# Side-chain swaps in a minibinder for a glycosyltransferase family 2 protein

The target is a glycosyltransferase family 2 protein from Pseudomonadota.

Target sequence: MLNGKKIVVVMPAYNAEQTLRCTYEEIPHAIVDDVILVDDKSSDATAQVSKELGISTILHDHNLGYGGNQKTCYQAALQKGADIVIMLHPDYQYTPKLITAMASLISEG

Starting binder: SNKRKALAILGSIAVILLAKENNVERVRRVIALNLNMLEAKLGKLSPEYKRIIEEAKKELKKIKSKEEMVDLFFDAREALYEEAEKQ

Co-folded model of the target and the binder:
């Protein structure tokens, strides 16, 4: 929650078993109200790692591709009542540091 | 390679969207912000990335529905990803 806005992070995932934990741990959980992962029929342990981390996990029964996975993520965030949707691929590099700054600017209106 | 760089950029840039915003022009500005961030990172890697993003910006100006603006943005990211896979 930031400035009265509900913030949902969604993670469109495909074969992210090695980077998911680091990506999740970098999320600013103090302001993020929900985290949802959508697994696009990964062949590795991505879905298992997500469940071990306690992430709300949606499983595709077949690979919908990059765009299809993102659309499922967005719809899941809407169903959670998000005001602000932050989409973060669990392929950690530089992105989590900016979430708070960007959400702050956008939440002010 | 430019392919590897483009895929890393697409996978690492956070996307921020407004879900309950009633002001359609505010939604348009946020989608434009997301497209501008992609262009800043991808546009110098290949003219095809720049072309895809510029066409999305042009179409964004015409769309009046918040839902269509979000769909446009995801379609643009899909096109960028498909282009990166070709290179």
């Amino acid at each position: 929650m930031l400035n009265g806005k509900k913030i949902v992070v969604v993670m469109p995932a495909y074969n992210a078993e090695q980077t998911l934990r680091c990506t999740y741990e970098e999320i600013p959980h103090a302001i993020v109200d929900d985290v949802i992962l959508v697994d696009d029929k990964s062949s590795d342990a991505t879905a298992q790692v997500s469940k071990e981390l306690g992430i709300s996990t949606i499983l595709h029964d077949h690979n919908l591709g990059y765009g299809g996975n993102q659309k499922t993520c967005y719809q899941a965030a809407l169903q959670k009542g998000a005001d602000i949707v932050i989409m973060l691929h669990p392929d950690y590099q530089y992105t989590p540091k900016l979430i708070t700054a960007m959400a702050s600017l956008i939440s002010e209106g | 390679s430019n392919k590897r760089k483009a895929l890393a950029i697409l996978g690492s840039i956070a996307v921020i969207l407004l879900a309950k915003e009633n002001n359609v022009e505010r939604v348009r500005r946020v989608i434009a912000l997301n497209l501008n961030m992609l262009e800043a990172k991808l546009g110098k890697l290949s003219p095809e990335y720049k072309r895809i993003i510029e066409e999305a910006k042009k179409e964004l100006k015409k769309i009046k529905s918040k839902e269509e603006m979000v769909d446009l943005f995801f379609d643009a990211r899909e096109a960028l990803y498909e282009e990166a896979e070709k290179q």

All structures and binding outcomes here are computed, and none has been checked by experiment.

## Step 1: V70D

Does V70D make this a better or a worse predicted binder?

Prediction: Neither; it stays comparable.

In the binder's fourth helix, V70 rests against target Y74. Aspartate keeps that contact and adds a hydrogen bond, which may just offset the cost of partly burying a charge. The starting binder remains the parent sequence, the best design so far.

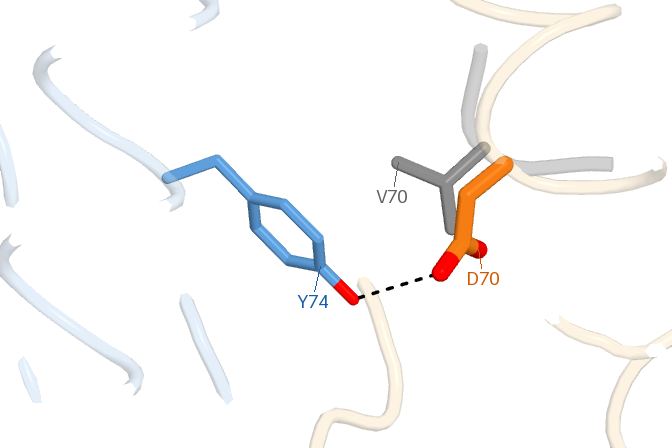
V70D beside target Y74, with the old side chain gray, the new one orange and the target residue blue. Only one of the repeated predictions is pictured each time, with dashes for its possible hydrogen bonds; the text follows the consensus of the predictions, so the two can differ.

## Step 2: A14V and L18M

True or false: the A14V/L18M variant and its parent are expected to bind about equally?

Prediction: True, about equally.

Both swaps lie in the binder's strand. Position 14 only grazes the target either way, and methionine at 18 meets target I106 as leucine does. Neither swap is kept.

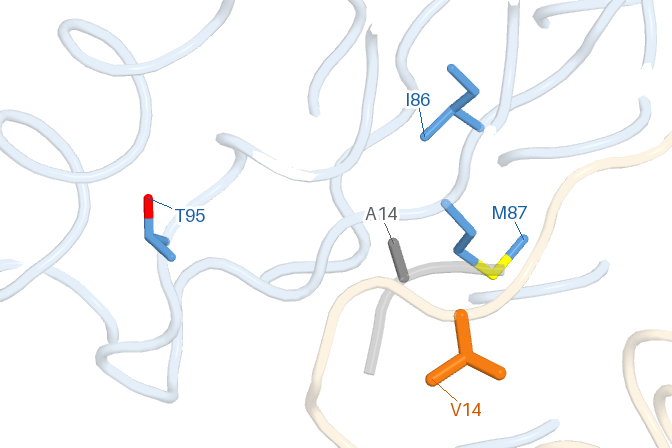
A14V with target I86, M87 and T95.

## Step 3: L17F

In which direction does L17F push predicted binding?

Prediction: Upward.

Binder L17 touches target Y74 and forms a backbone hydrogen bond with target V85. Phenylalanine preserves both and also packs against target V85 and M87, so its larger ring probably fills this hydrophobic patch more completely. L17F joins the parent sequence.

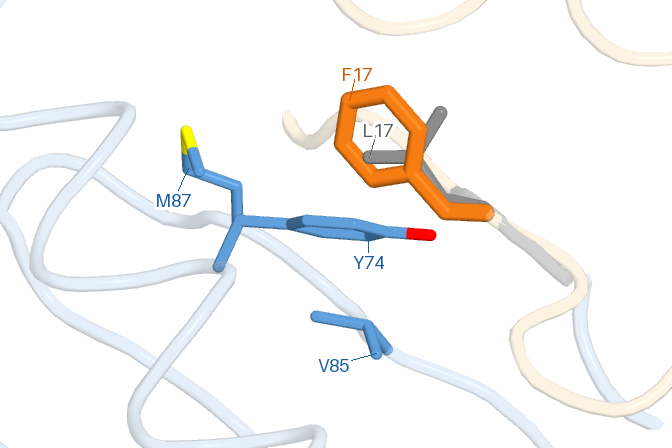
L17F with target Y74, V85 and M87.

## Step 4: I13V and F74R

Do I13V and F74R make the modelled binder better or worse?

Prediction: Far worse.

Loop position 13 skims target M87 with either residue. In the fourth helix, binder F74 nestles against target Q70, Y74 and M87, whereas arginine loses those contacts and sits beside target K71. Lost packing and repulsion between positive charges are likely causes, though the swaps are not tested separately. Both are dropped.

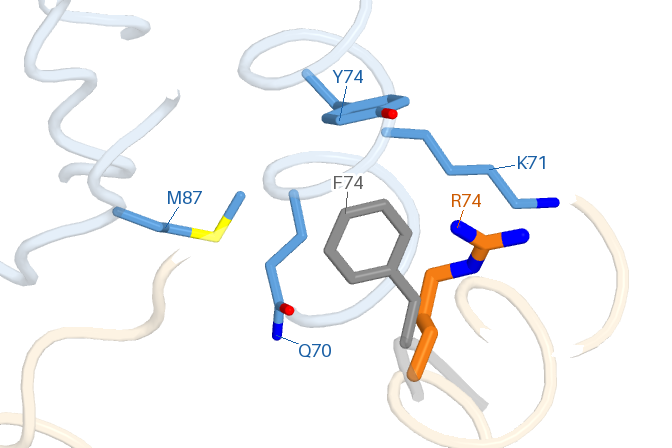
F74R with target Q70, K71, Y74 and M87.

## Step 5: F17L and F74H

True or false: F17L with F74H leaves predicted binding about the same?

Prediction: False; the variant binds worse.

Leucine at 17 gives up side-chain contact with target V85 and M87. The more polar histidine at 74 trades phenylalanine's packing for a hydrogen bond to target Q70. Either loss could contribute, and the parent sequence stands.

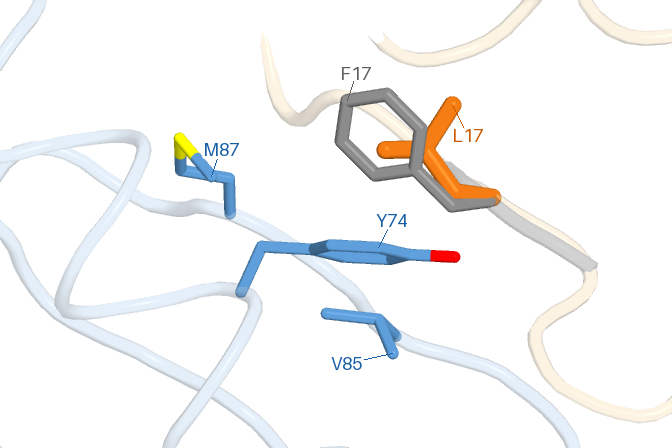
F17L with target Y74, V85 and M87.

## Step 6: S12N

Which way does S12N move computed binding?

Prediction: Nowhere; it stays about level.

This binder loop residue shifts from target Y94 to Y92 and gains a backbone hydrogen bond to target T95. The exchange looks roughly even, and serine stays.

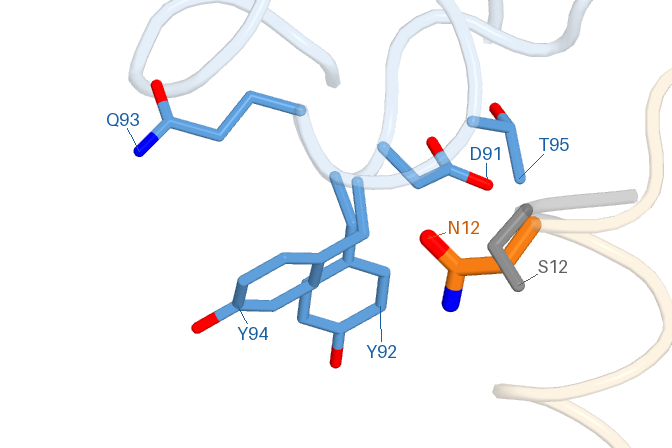
S12N with target residues D91 through T95.

## Step 7: S12Y and R26G

Is the binder expected to be better or worse with S12Y and R26G?

Prediction: Much worse.

Tyrosine at 12 touches target Y94, as serine does. In the binder's second helix, R26 hydrogen-bonds to the backbone of target I106 and leans on target G109. Glycine has no side chain to do either and may also loosen the helix. Binder F17 and M37 lose some packing too, while new polar contacts appear along the fourth helix. The swaps' effects cannot be separated, and neither is kept.

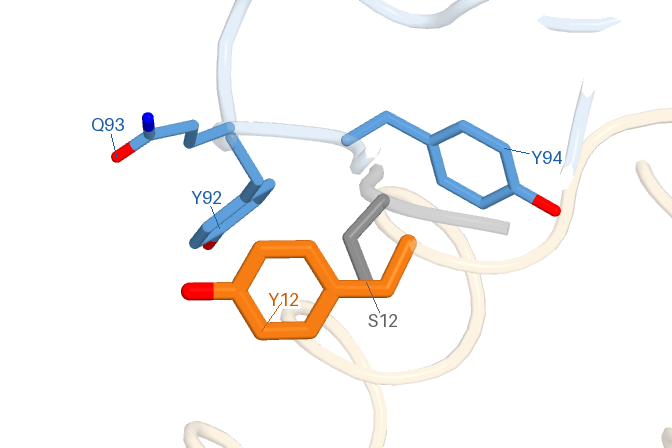
S12Y with target Y92, Q93 and Y94.

## Step 8: I13E

True or false: the I13E variant roughly matches its parent in predicted binding?

Prediction: True.

Isoleucine only brushes target M87, and glutamate only brushes target M87, H89 and L98. Such a lightly engaged loop position can apparently tolerate a charge. The parent sequence is unchanged.

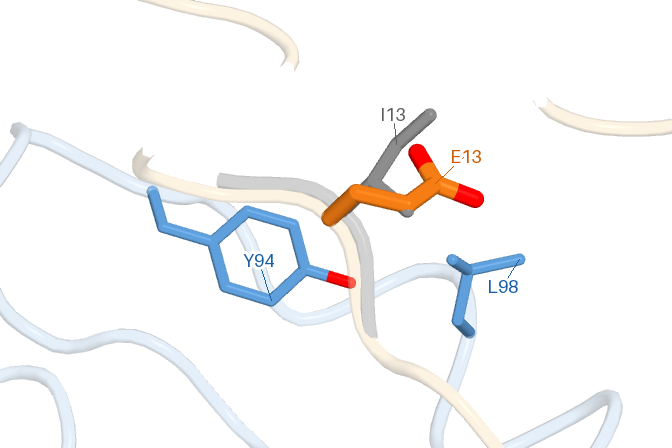
I13E with target Y94 and L98.

## Step 9: V15I and R77F

In which direction do V15I and R77F push modelled binding?

Prediction: Sharply upward.

Strand position 15 keeps its backbone hydrogen bond with target M87. In the fourth helix, position 77 loses arginine's hydrogen bond to target Y66, but the new ring lies against target Y66, Q70 and H89. Binder A8, I13 and E78 also gain contacts. The broader packing plausibly helps, although this step alone cannot divide the credit. Both swaps are carried forward.

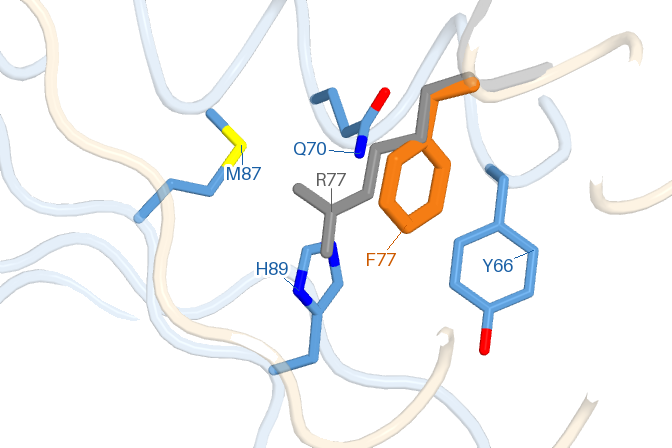
R77F with target Y66, Q70, M87 and H89.

## Step 10: L33Q

Does L33Q give a better or a worse predicted binder?

Prediction: Neither; the two are comparable.

This position in the binder's second helix makes no lasting target contact as leucine or glutamine, which may be why its polarity matters little. Leucine stays.

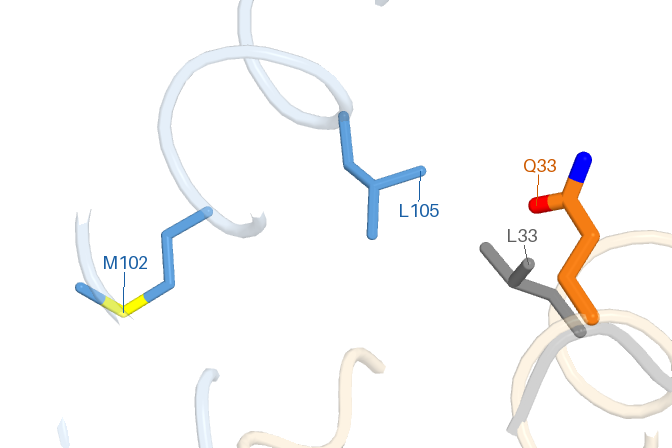
L33Q with target M102 and L105.

## Step 11: I16W and F77Y

True or false: the I16W/F77Y variant is expected to bind about as well as its parent?

Prediction: False; it binds worse.

On the binder's strand, I16 contacts target M102 and I106, and tryptophan additionally reaches target I84, I86, I99 and A103. Tyrosine at 77 retains target H89 but loses Y66 and Q70. The bulky tryptophan or the added hydroxyl may disturb the fit, so a wider reach at one position is no guarantee. Both swaps are discarded.

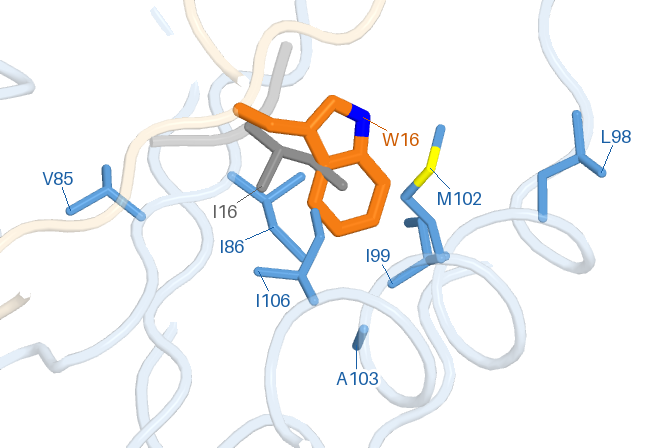
I16W with target residues including I86, I99, M102, A103 and I106.

## Step 12: I15V

Which way does I15V move predicted binding?

Prediction: Upward.

The backbone bond to target M87 persists, and binder I13 now pairs backbone to backbone with target H89. Perhaps the smaller valine lets the neighboring loop settle. It returns to the parent sequence, which now differs from the step 3 design only by R77F, so that swap accounts for the earlier gain.

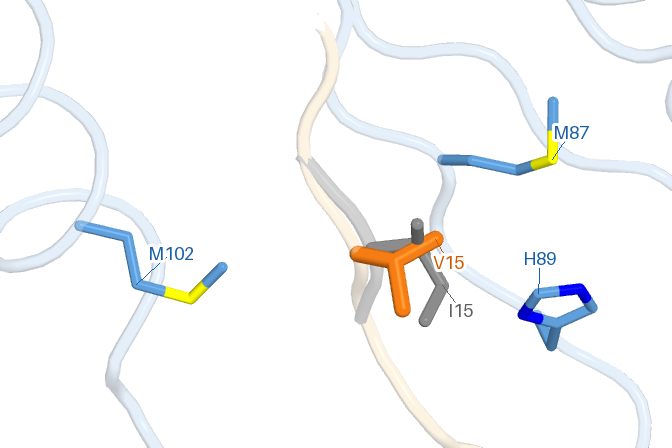
I15V with target M87, H89 and M102.

## Step 13: S12N

On this parent, does S12N make the computed binder better or worse?

Prediction: Far worse.

Binder S12 now sits against target Y92, while asparagine makes only glancing contact with target H89, Y92 and Y94. The same swap is neutral in step 6, suggesting that the loop has become less accommodating. Serine is retained.

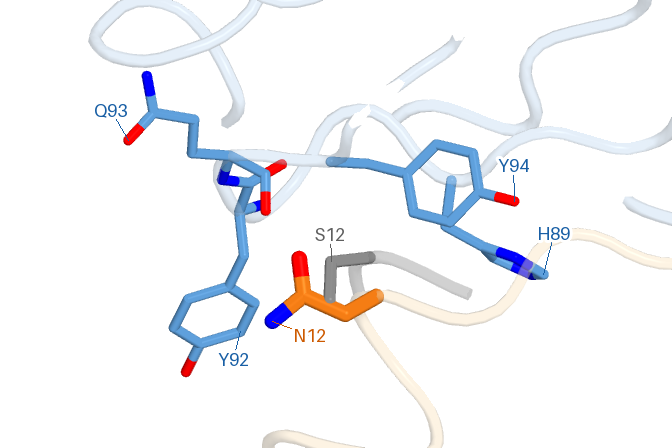
S12N with target H89, Y92, Q93 and Y94.

## Step 14: S12H

True or false: S12H leaves modelled binding roughly unchanged?

Prediction: False; the variant binds much worse.

Histidine still meets target Y92, while binder E78 loses its hydrogen bond to the backbone of target G67. These contacts do not explain so large a drop. The swap is set aside.

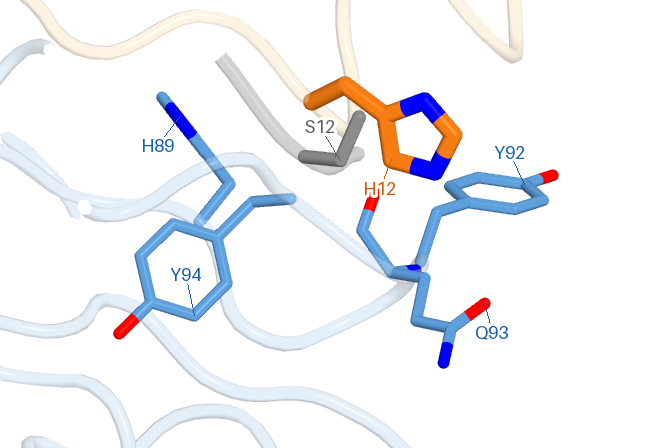
S12H with target H89, Y92, Q93 and Y94.

## Step 15: F74L and F77K

In which direction do F74L and F77K push predicted binding?

Prediction: Upward.

Leucine at 74 lets go of target K71 and Y74, keeps Q70 and M87, and adds a backbone hydrogen bond to Q70. Lysine at 77 lies along target Y66 and Q70 and hydrogen-bonds to Q70 and H89. Its long carbon chain and polar tip seem suited to this mixed aromatic and polar surface. Binder L10 also engages target Y66. The credit belongs to the pair, and both enter the parent sequence.

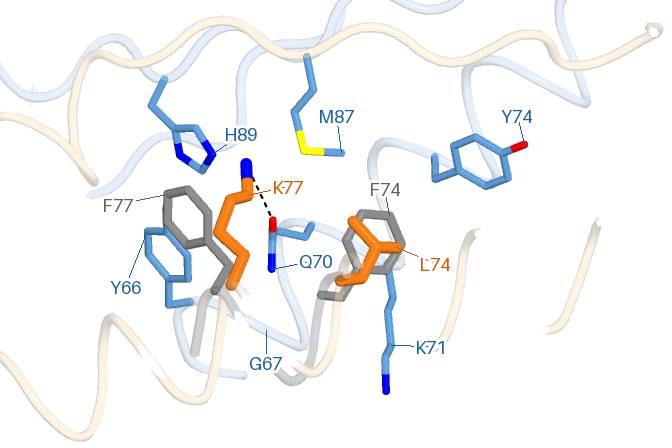
F74L and F77K with target residues including Y66, Q70, M87 and H89.

## Step 16: S12N and A14P

Do S12N and A14P yield a better or a worse predicted binder?

Prediction: A worse binder.

Position 12 moves from target Y92 to Q93, and proline at 14 presses on target Y94 and L98, where alanine has little contact. Binder L10 loses target Y66, and binder G11 loses its backbone bond with target D91. Either asparagine or the rigid proline may reshape this stretch. Neither is adopted.

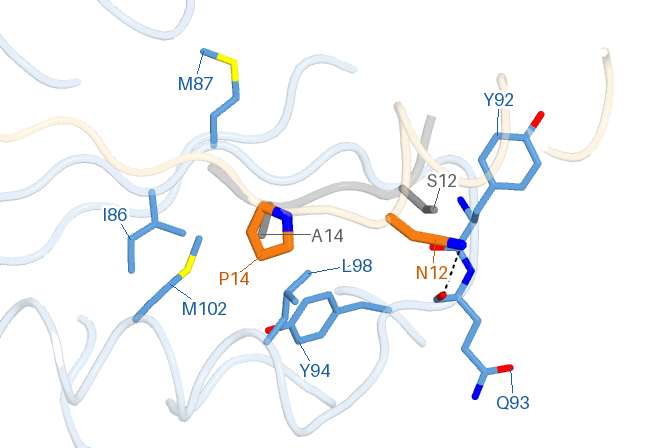
S12N and A14P with target residues including Y92, Q93, Y94 and L98.

## The final design: L17F, F74L and R77K

The best design comes from step 15. It is predicted to bind far better than the starting binder, with a confidently modelled interface.

Final binder: SNKRKALAILGSIAVIFLAKENNVERVRRVIALNLNMLEAKLGKLSPEYKRIIEEAKKELKKIKSKEEMVDLFLDAKEALYEEAEKQ

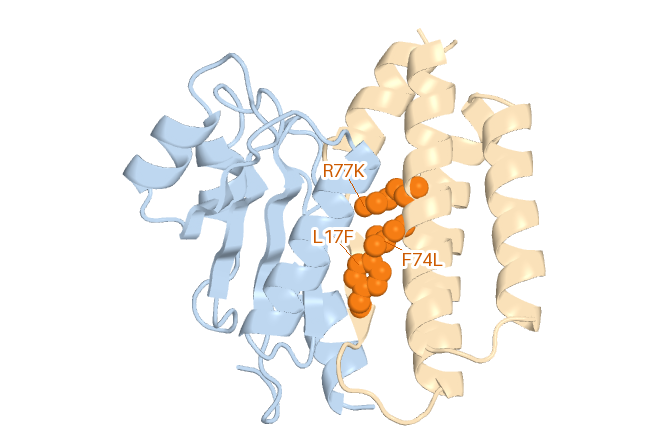
The final complex, with the target pale blue, the binder pale orange and the changed side chains as orange spheres.

## What this target wants

The predictions favor a binder strand whose positions 15, 17 and 19 pair with the backbone of target M87, V85 and D83. Valine is preferred to isoleucine at 15, and phenylalanine to leucine at 17, where it covers target Y74, V85 and M87. Hydrophobic I16 and L18 on the binder meet the patch around target I106.

On the fourth helix, they favor a hydrophobic residue at 74 and a side chain at 77 that spans target Y66, Q70 and H89. Phenylalanine serves at both, and leucine paired with lysine does better.

They also favor keeping the small serine at binder position 12 once it rests on target Y92. Arginine or histidine at 74, glycine at 26, proline at 14, and tryptophan at 16 with tyrosine at 77 look best avoided, although that evidence comes only from paired swaps.